# Fitting a minibinder to an RNA 2',3'-cyclic phosphodiesterase

The surface this binder covers, on the RNA 2',3'-cyclic phosphodiesterase of *Bacillus subtilis*, combines strands bearing aromatic and aliphatic side chains, loops rich in charge, and the protein's N-terminal tail. The binder meets it with 68 residues folded into three helices.

Target sequence: MPDIRPHYFIGVPIPEGIANPIYQAAKNEPILTFQKWVHPLDYHITLIFLGAADETQIKKLEGSLAEIASEIDPFSIKFGKIDVFGDRRKPRVLHLEPKKNKTLDRLREHTKQAVLQAGFQVEKRPYHPHMTLARKWTGEDGFPAHVPFESGEVSMMAERFSLFQIHLNQSPKYEEIFKFQLS

Starting binder: MEEEVERVLEEYKDRTDISPPMRRAYRNLKTLFELYEEYEDHGGGRQLLRELKEAFEIFLEFERERRR

Backbone model:
Amino acid sequence: MPDIRPHYFIGVPIPEGIANPIYQAAKNEPILTFQKWVHPLDYHITLIFLGAADETQIKKLEGSLAEIASEIDPFSIKFGKIDVFGDRRKPRVLHLEPKKNKTLDRLREHTKQAVLQAGFQVEKRPYHPHMTLARKWTGEDGFPAHVPFESGEVSMMAERFSLFQIHLNQSPKYEEIFKFQLS
Amino acid sequence: MEEEVERVLEEYKDRTDISPPMRRAYRNLKTLFELYEEYEDHGGGRQLLRELKEAFEIFLEFERERRR
């Protein structure tokens, strides 16, 4: 019986100075009742999920992703309101969404093309960037209509994107295998 | 199928009476279920669901053989 191969994704990490206050505000908000909270060092915006791969496949991406990073300047991302995915009576995911951002969309599109050219499969679905904060609602009532959370003023500078390996047996669980500084 | 996988993961999480290959199949199933739950909304849903189904069938094969 074979071991599971490592799983990877490409994403934009969130600086600790941005991630920690978001985590504290959400975790300490009594009406946000979730079973599994994401570690703030694991906060990110996914660009492309790669799935299972070996080191040879991952190495094929390094050069093309570095080239993409050299062609896109660091850019600002502003976040919108806190919200959920799934049935609002028992939502599965608590998240923040970046406000519409043409540079983020361009970065994602270039990354998608590089990933396709390296032989990975990419699901055909619209890109919905988001930052996951928690999973599995545990409240007795559904997700509230109003959450007292000041998410609309949060912004960050995206200065890199990275190829991450997932290590589910630890926390934080995402390891940056390759870091690509925007310039 | 998600409810069935959750039932199996809970039933076997602390079992000490299963073979090492079956315990490895359990760990693989658990790992893929966690990946599926975390990444289905990031564009990995179809790939991860296929992996999860395969891991579940492998575990169920051990479960059937154990009952003989």

Every structure and every change in binding here is computed, not measured.

## 1. What happens with tryptophan in place of His42, lysine in place of Gly43 and asparagine in place of Gly45?

Predicted binding is weaker than for the starting design. His42, in the loop between the binder's second and third helices, hydrogen-bonds to the target's Thr46 and His130. Tryptophan gives up both bonds and lies against the target's Thr46, Leu47 and Tyr127. Lys43 reaches target Phe85, while Asn45 trades a backbone hydrogen bond to target Glu123 for contact with target Phe49. The lost bonds may matter, but no single substitution can be blamed.

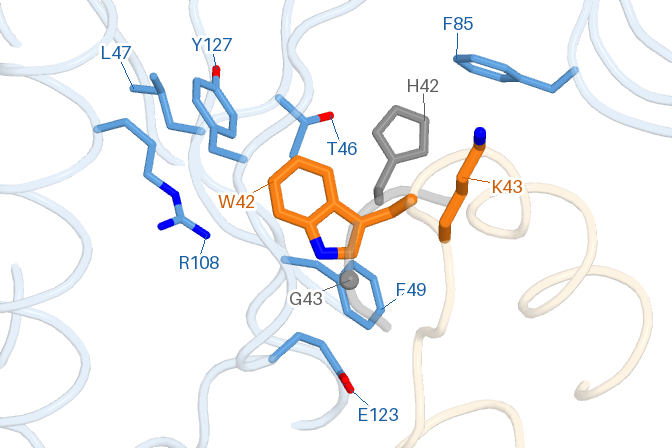
Tryptophan in place of His42 and lysine in place of Gly43, with old side chains gray, new ones orange, and target residues, including Thr46, Phe85 and Tyr127, blue. These views use one predicted model apiece and draw its polar contacts as dashes; some don't hold up in repeat predictions, and the text doesn't count them.

## 2. What about aspartate in place of Arg24 and glutamine in place of Asp41?

This mutant comes out behind in the prediction. On helix 2, Arg24 rests against the target's Met1, which the shorter aspartate hardly reaches. In the loop, Gln41 bonds to target His130 through backbone instead and touches target Thr132. The whole binder shifts and loses contacts with the target's Pro2 and Ile4, so the cost may be spread widely.

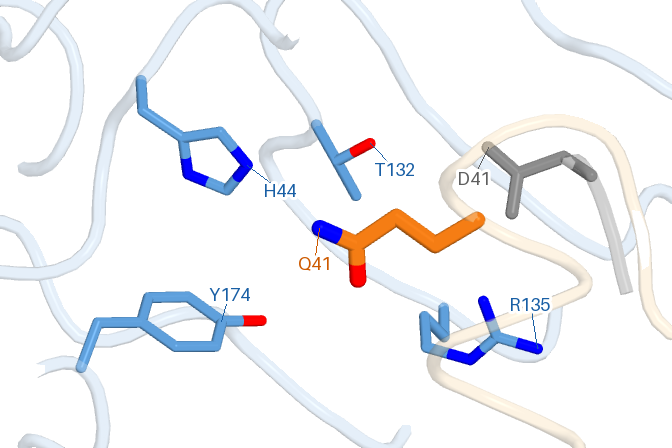
Glutamine in place of Asp41, with the old binder laid onto the new pose, near target His44, Thr132, Arg135 and Tyr174.

## 3. How does the binder fare with isoleucine in place of Leu35, aspartate in place of Gly43 and methionine in place of Gly44?

The combination is predicted to destabilize the complex. Leu35, on helix 2, fits against the target's His7, Ile166 and Leu168; isoleucine misses Ile166. Asp43 gains a salt bridge to target Arg108 and Met44 meets target Phe49, yet the binder's Tyr39 parts from target Tyr174. New contacts need not repay the loss of old ones.

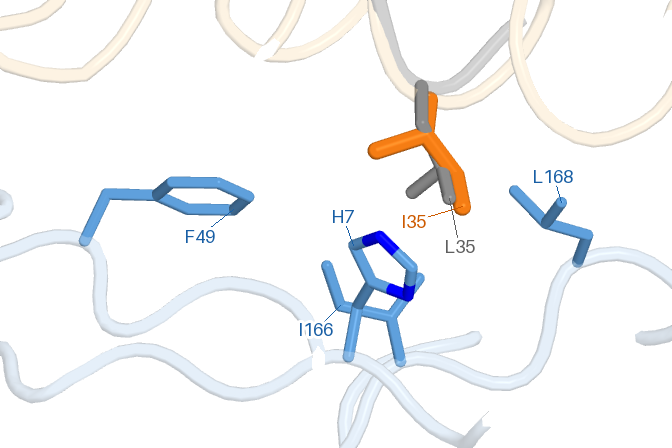
Isoleucine in place of Leu35, with target His7, Phe49, Ile166 and Leu168.

## 4. What follows from serine in place of Gln47 and tryptophan in place of Ile58?

Predicted binding is about the same. Both positions lie on helix 3, and serine, like Gln47, only grazes the target. Tryptophan keeps the contact with target Met1 and adds neighbouring Pro2, but the binder's Asn28 loses its hydrogen bond to that proline's backbone, perhaps an even trade.

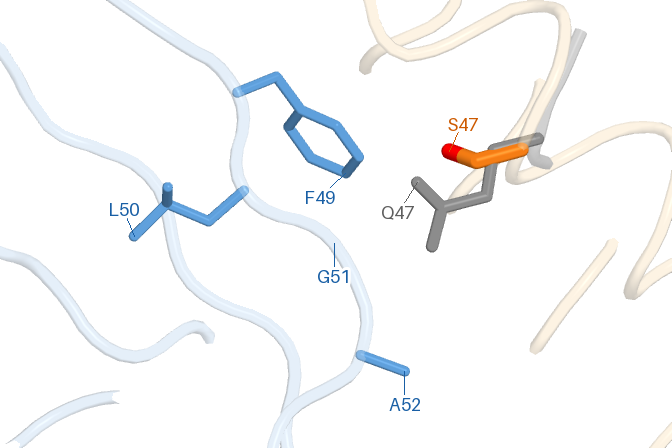
Serine in place of Gln47, with target Phe49, Leu50, Gly51 and Ala52.

## 5. What does valine in place of Leu35 do alone?

By the model, this mutant is less likely to bind. Valine keeps the target's His7 and Leu168 but loses Ile166, as isoleucine does, and the bond from the binder's Tyr39 to target Tyr174 goes again. Both replacements branch close to the backbone, which suggests that leucine's more distant branch fills this hydrophobic patch better.

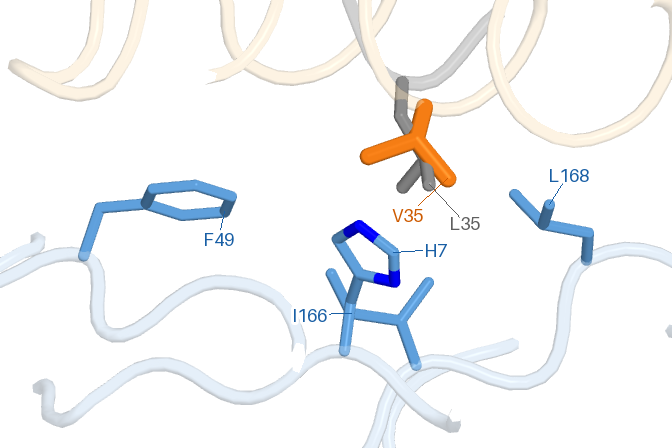
Valine in place of Leu35, with target His7, Phe49, Ile166 and Leu168.

## 6. And methionine in place of Arg24?

The prediction is essentially unchanged, and the starting design remains the current lead. Methionine lies against the target's Met1 just as arginine does. A long side chain seems able to serve here with or without a positive charge.

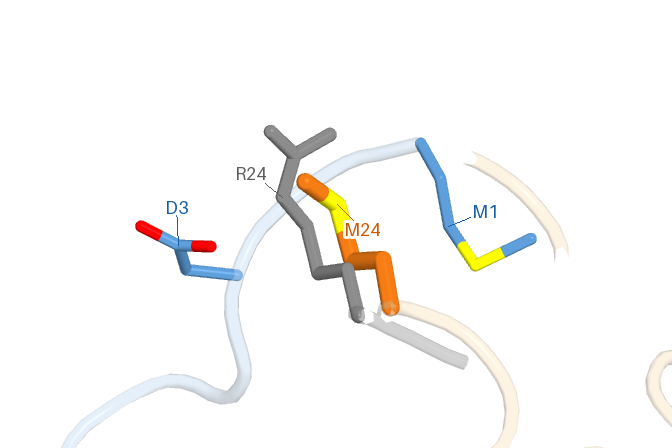
Methionine in place of Arg24, with target Met1 and Asp3.

## 7. What happens with phenylalanine in place of Tyr39 and glutamate in place of Gly45?

Predicted binding is stronger, and both substitutions pass into the current lead. At the end of helix 2, Phe39 sits among the target's Phe9, Phe49, Ile166 and Tyr174, as tyrosine does, but without the hydrogen bond to Tyr174. Glu45 keeps the backbone bond to target Glu123. The largely nonpolar pocket may prefer a plain ring, or glutamate may steady helix 3 better than flexible glycine; this mutant cannot separate the two.

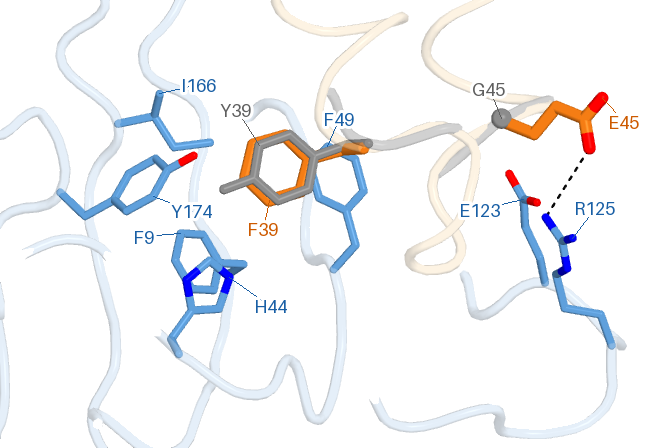
Phenylalanine in place of Tyr39 and glutamate in place of Gly45, with target residues including Phe9, Phe49, Glu123, Arg125 and Tyr174.

## 8. What about phenylalanine in place of Gly43, lysine in place of Glu51 and methionine in place of Ile58?

This mutant falls far behind the current lead in the prediction. Phe43 finds new packing, including the target's Arg125, Pro126 and Tyr127. On helix 3, however, Lys51 loses glutamate's hydrogen bond to target His7, and Met58 lets go of target Met1. Those losses could be responsible, as could removing a glycine that may help the binder's loop turn.

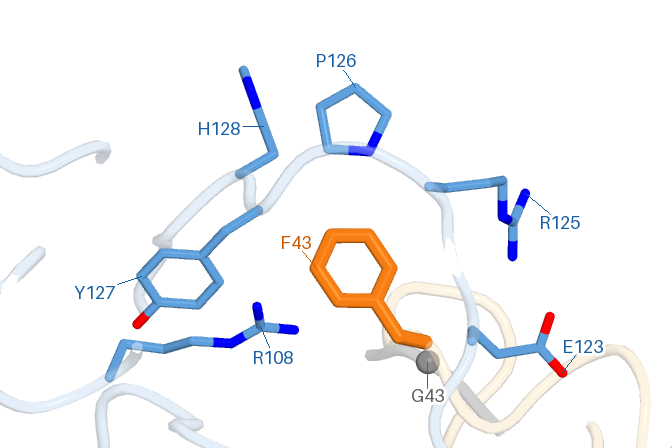
Phenylalanine in place of Gly43, with target residues including Arg108, Glu123, Arg125, Pro126 and Tyr127.

## 9. How does histidine in place of Glu45 compare?

It is predicted to destabilize the complex. Histidine merely brushes the target's Arg125, and the backbone bonds from binder positions 45 and 46 to target Glu123 both disappear. Since glycine and glutamate each allow those bonds, histidine probably disturbs how the start of helix 3 is seated.

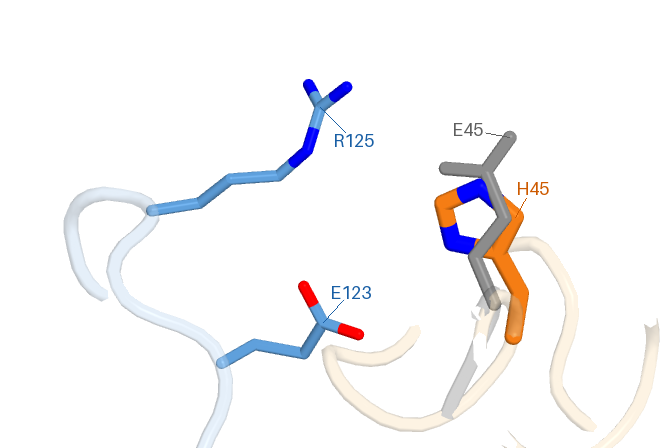
Histidine in place of Glu45, with target Glu123 and Arg125.

## 10. What comes of tryptophan in place of Glu37, alanine in place of His42 and asparagine in place of Gln47?

The mutant draws roughly level in the prediction and is not kept. Trp37, on helix 2, exchanges salt bridges with the target's Lys36 and Lys136 for packing against its Arg92 and Lys136. Ala42 still touches target Thr46 but lacks histidine's hydrogen bonds, and Asn47 loses a backbone bond to target Glu123. Gains and losses may cancel.

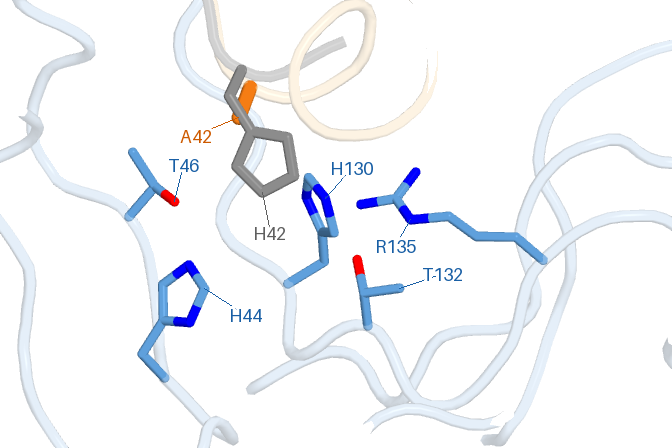
Alanine in place of His42, with target His44, Thr46, His130, Thr132 and Arg135.

## 11. What does serine in place of His42 do alone?

Serine is predicted to stabilize the complex and joins the current lead. It stays against the target's Thr46, although histidine's hydrogen bonds to Thr46 and His130 are gone. Next door, the binder's Asp41 gains a salt bridge to target Arg92. A smaller residue may let the loop settle more comfortably, which would be consistent with alanine being tolerated and the Trp42 mutant falling behind.

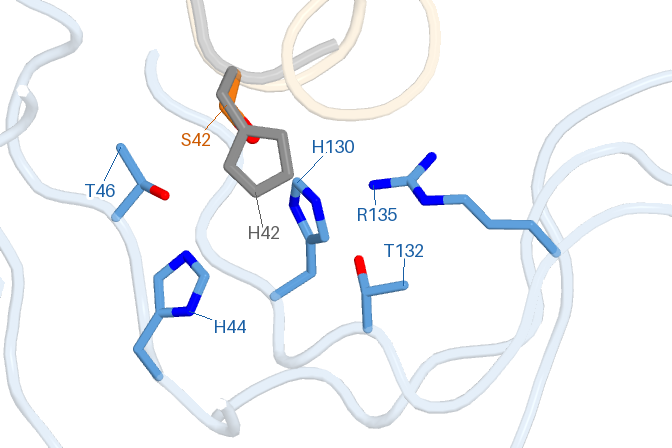
Serine in place of His42, with target His44, Thr46, His130, Thr132 and Arg135.

## 12. What follows from alanine in place of Leu32 and phenylalanine in place of Tyr36?

Predicted binding hardly moves, so the current lead stands. Both positions lie on helix 2. Alanine gives up most of leucine's contact with the target's Ile4, and neither ring at position 36 touches the target consistently. Leucine's packing here appears dispensable.

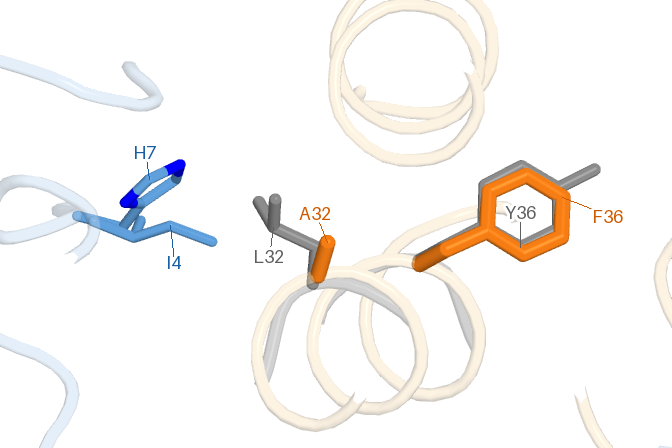
Alanine in place of Leu32 and phenylalanine in place of Tyr36, with target Ile4 and His7.

## 13. And glutamate in place of Pro20, with alanine in place of Ser42?

By the model, this mutant is about as likely to bind, and neither substitution is carried forward. Position 20, early in helix 2, makes no lasting target contact either way. Alanine meets target Thr46 as serine does, suggesting that small size matters more at position 42 than the hydroxyl.

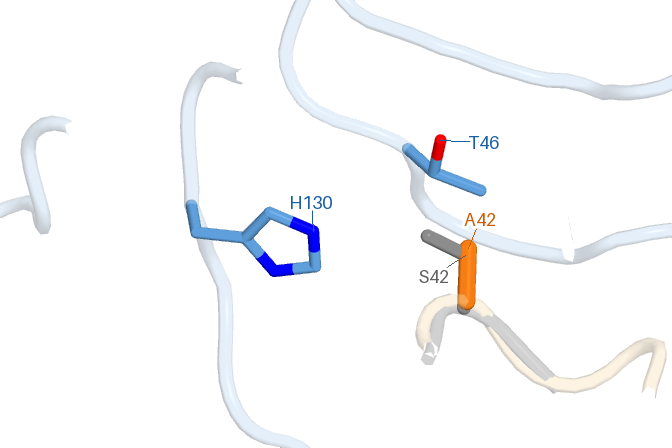
Alanine in place of Ser42, with target Thr46 and His130.

## 14. How does the binder fare with phenylalanine in place of Arg15, alanine in place of Leu32 and arginine in place of Glu40?

It comes out slightly ahead in the prediction, and all three substitutions enter the current lead. Position 15, in the first loop, has no stable target contact before or after, and Ala32 again only skims target Ile4. In the second loop, Arg40 gives up a salt bridge to target Arg92 and a backbone bond to target Arg125, and lies against Arg92 despite their like charges. Arginines can stack, but these contacts do not clearly explain the small gain.

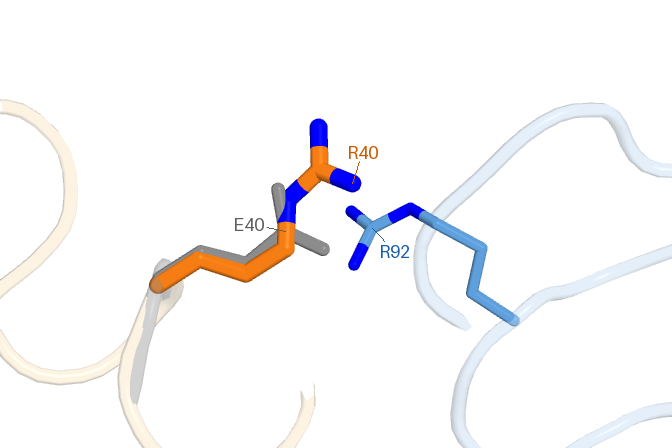
Arginine in place of Glu40, with target Arg92.

## 15. What happens with histidine in place of Asp41?

Predicted binding is slightly weaker, so aspartate stays. Histidine preserves this loop position's contact with the target's Phe85 and adds a backbone bond to its Arg125, but forfeits the salt bridge to its Arg92. A negative charge seems modestly preferred here.

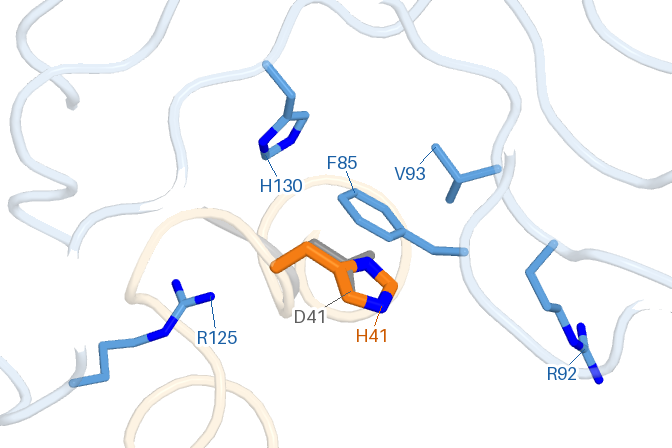
Histidine in place of Asp41, with target Phe85, Arg92, Val93, Arg125 and His130.

## What does this target want from a binder?

The best design overall is mutant 14, which carries Phe15, Ala32, Phe39, Arg40, Ser42 and Glu45. It comes out far ahead of the start in the prediction, with a confidently modelled interface.

Final binder: MEEEVERVLEEYKDFTDISPPMRRAYRNLKTAFELYEEFRDSGGERQLLRELKEAFEIFLEFERERRR

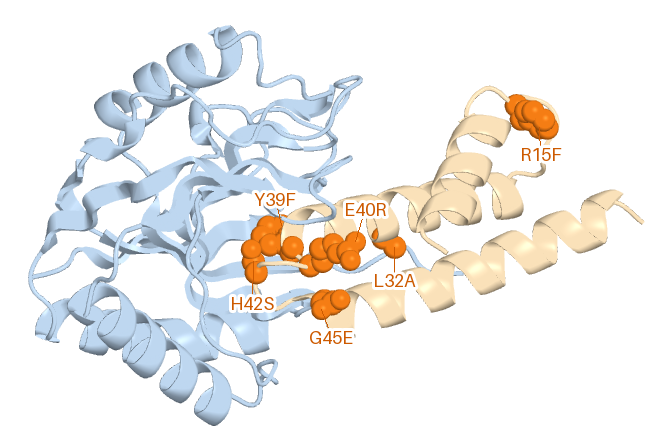
The whole final complex, with the target pale blue, the binder pale orange, and side chains that differ from the start as orange spheres.

The predictions favor a hydrophobic centre on helix 2: leucine at 35 against the target's His7, Ile166 and Leu168, and an aromatic ring at 39 among its Phe9, Phe49, Ile166 and Tyr174. The best design has phenylalanine there, though it shares the credit with Glu45. In the following loop, the predictions favor aspartate at 41, facing target Arg92, and a small residue at 42, serine or alanine, against target Thr46.

On helix 3, the best design bonds to target Glu123 through the backbone at positions 45 to 47, and pairs Glu45 with target Arg125 and Glu51 with target His7. Positions 24 and 32, beside the target's tail, appear more forgiving.

The predictions argue against β-branched residues at 35 and histidine at 45 or, mildly, at 41. Tryptophan at 42, lysine at 51 and replacements for Gly43 also deserve caution, although each appears only alongside other substitutions.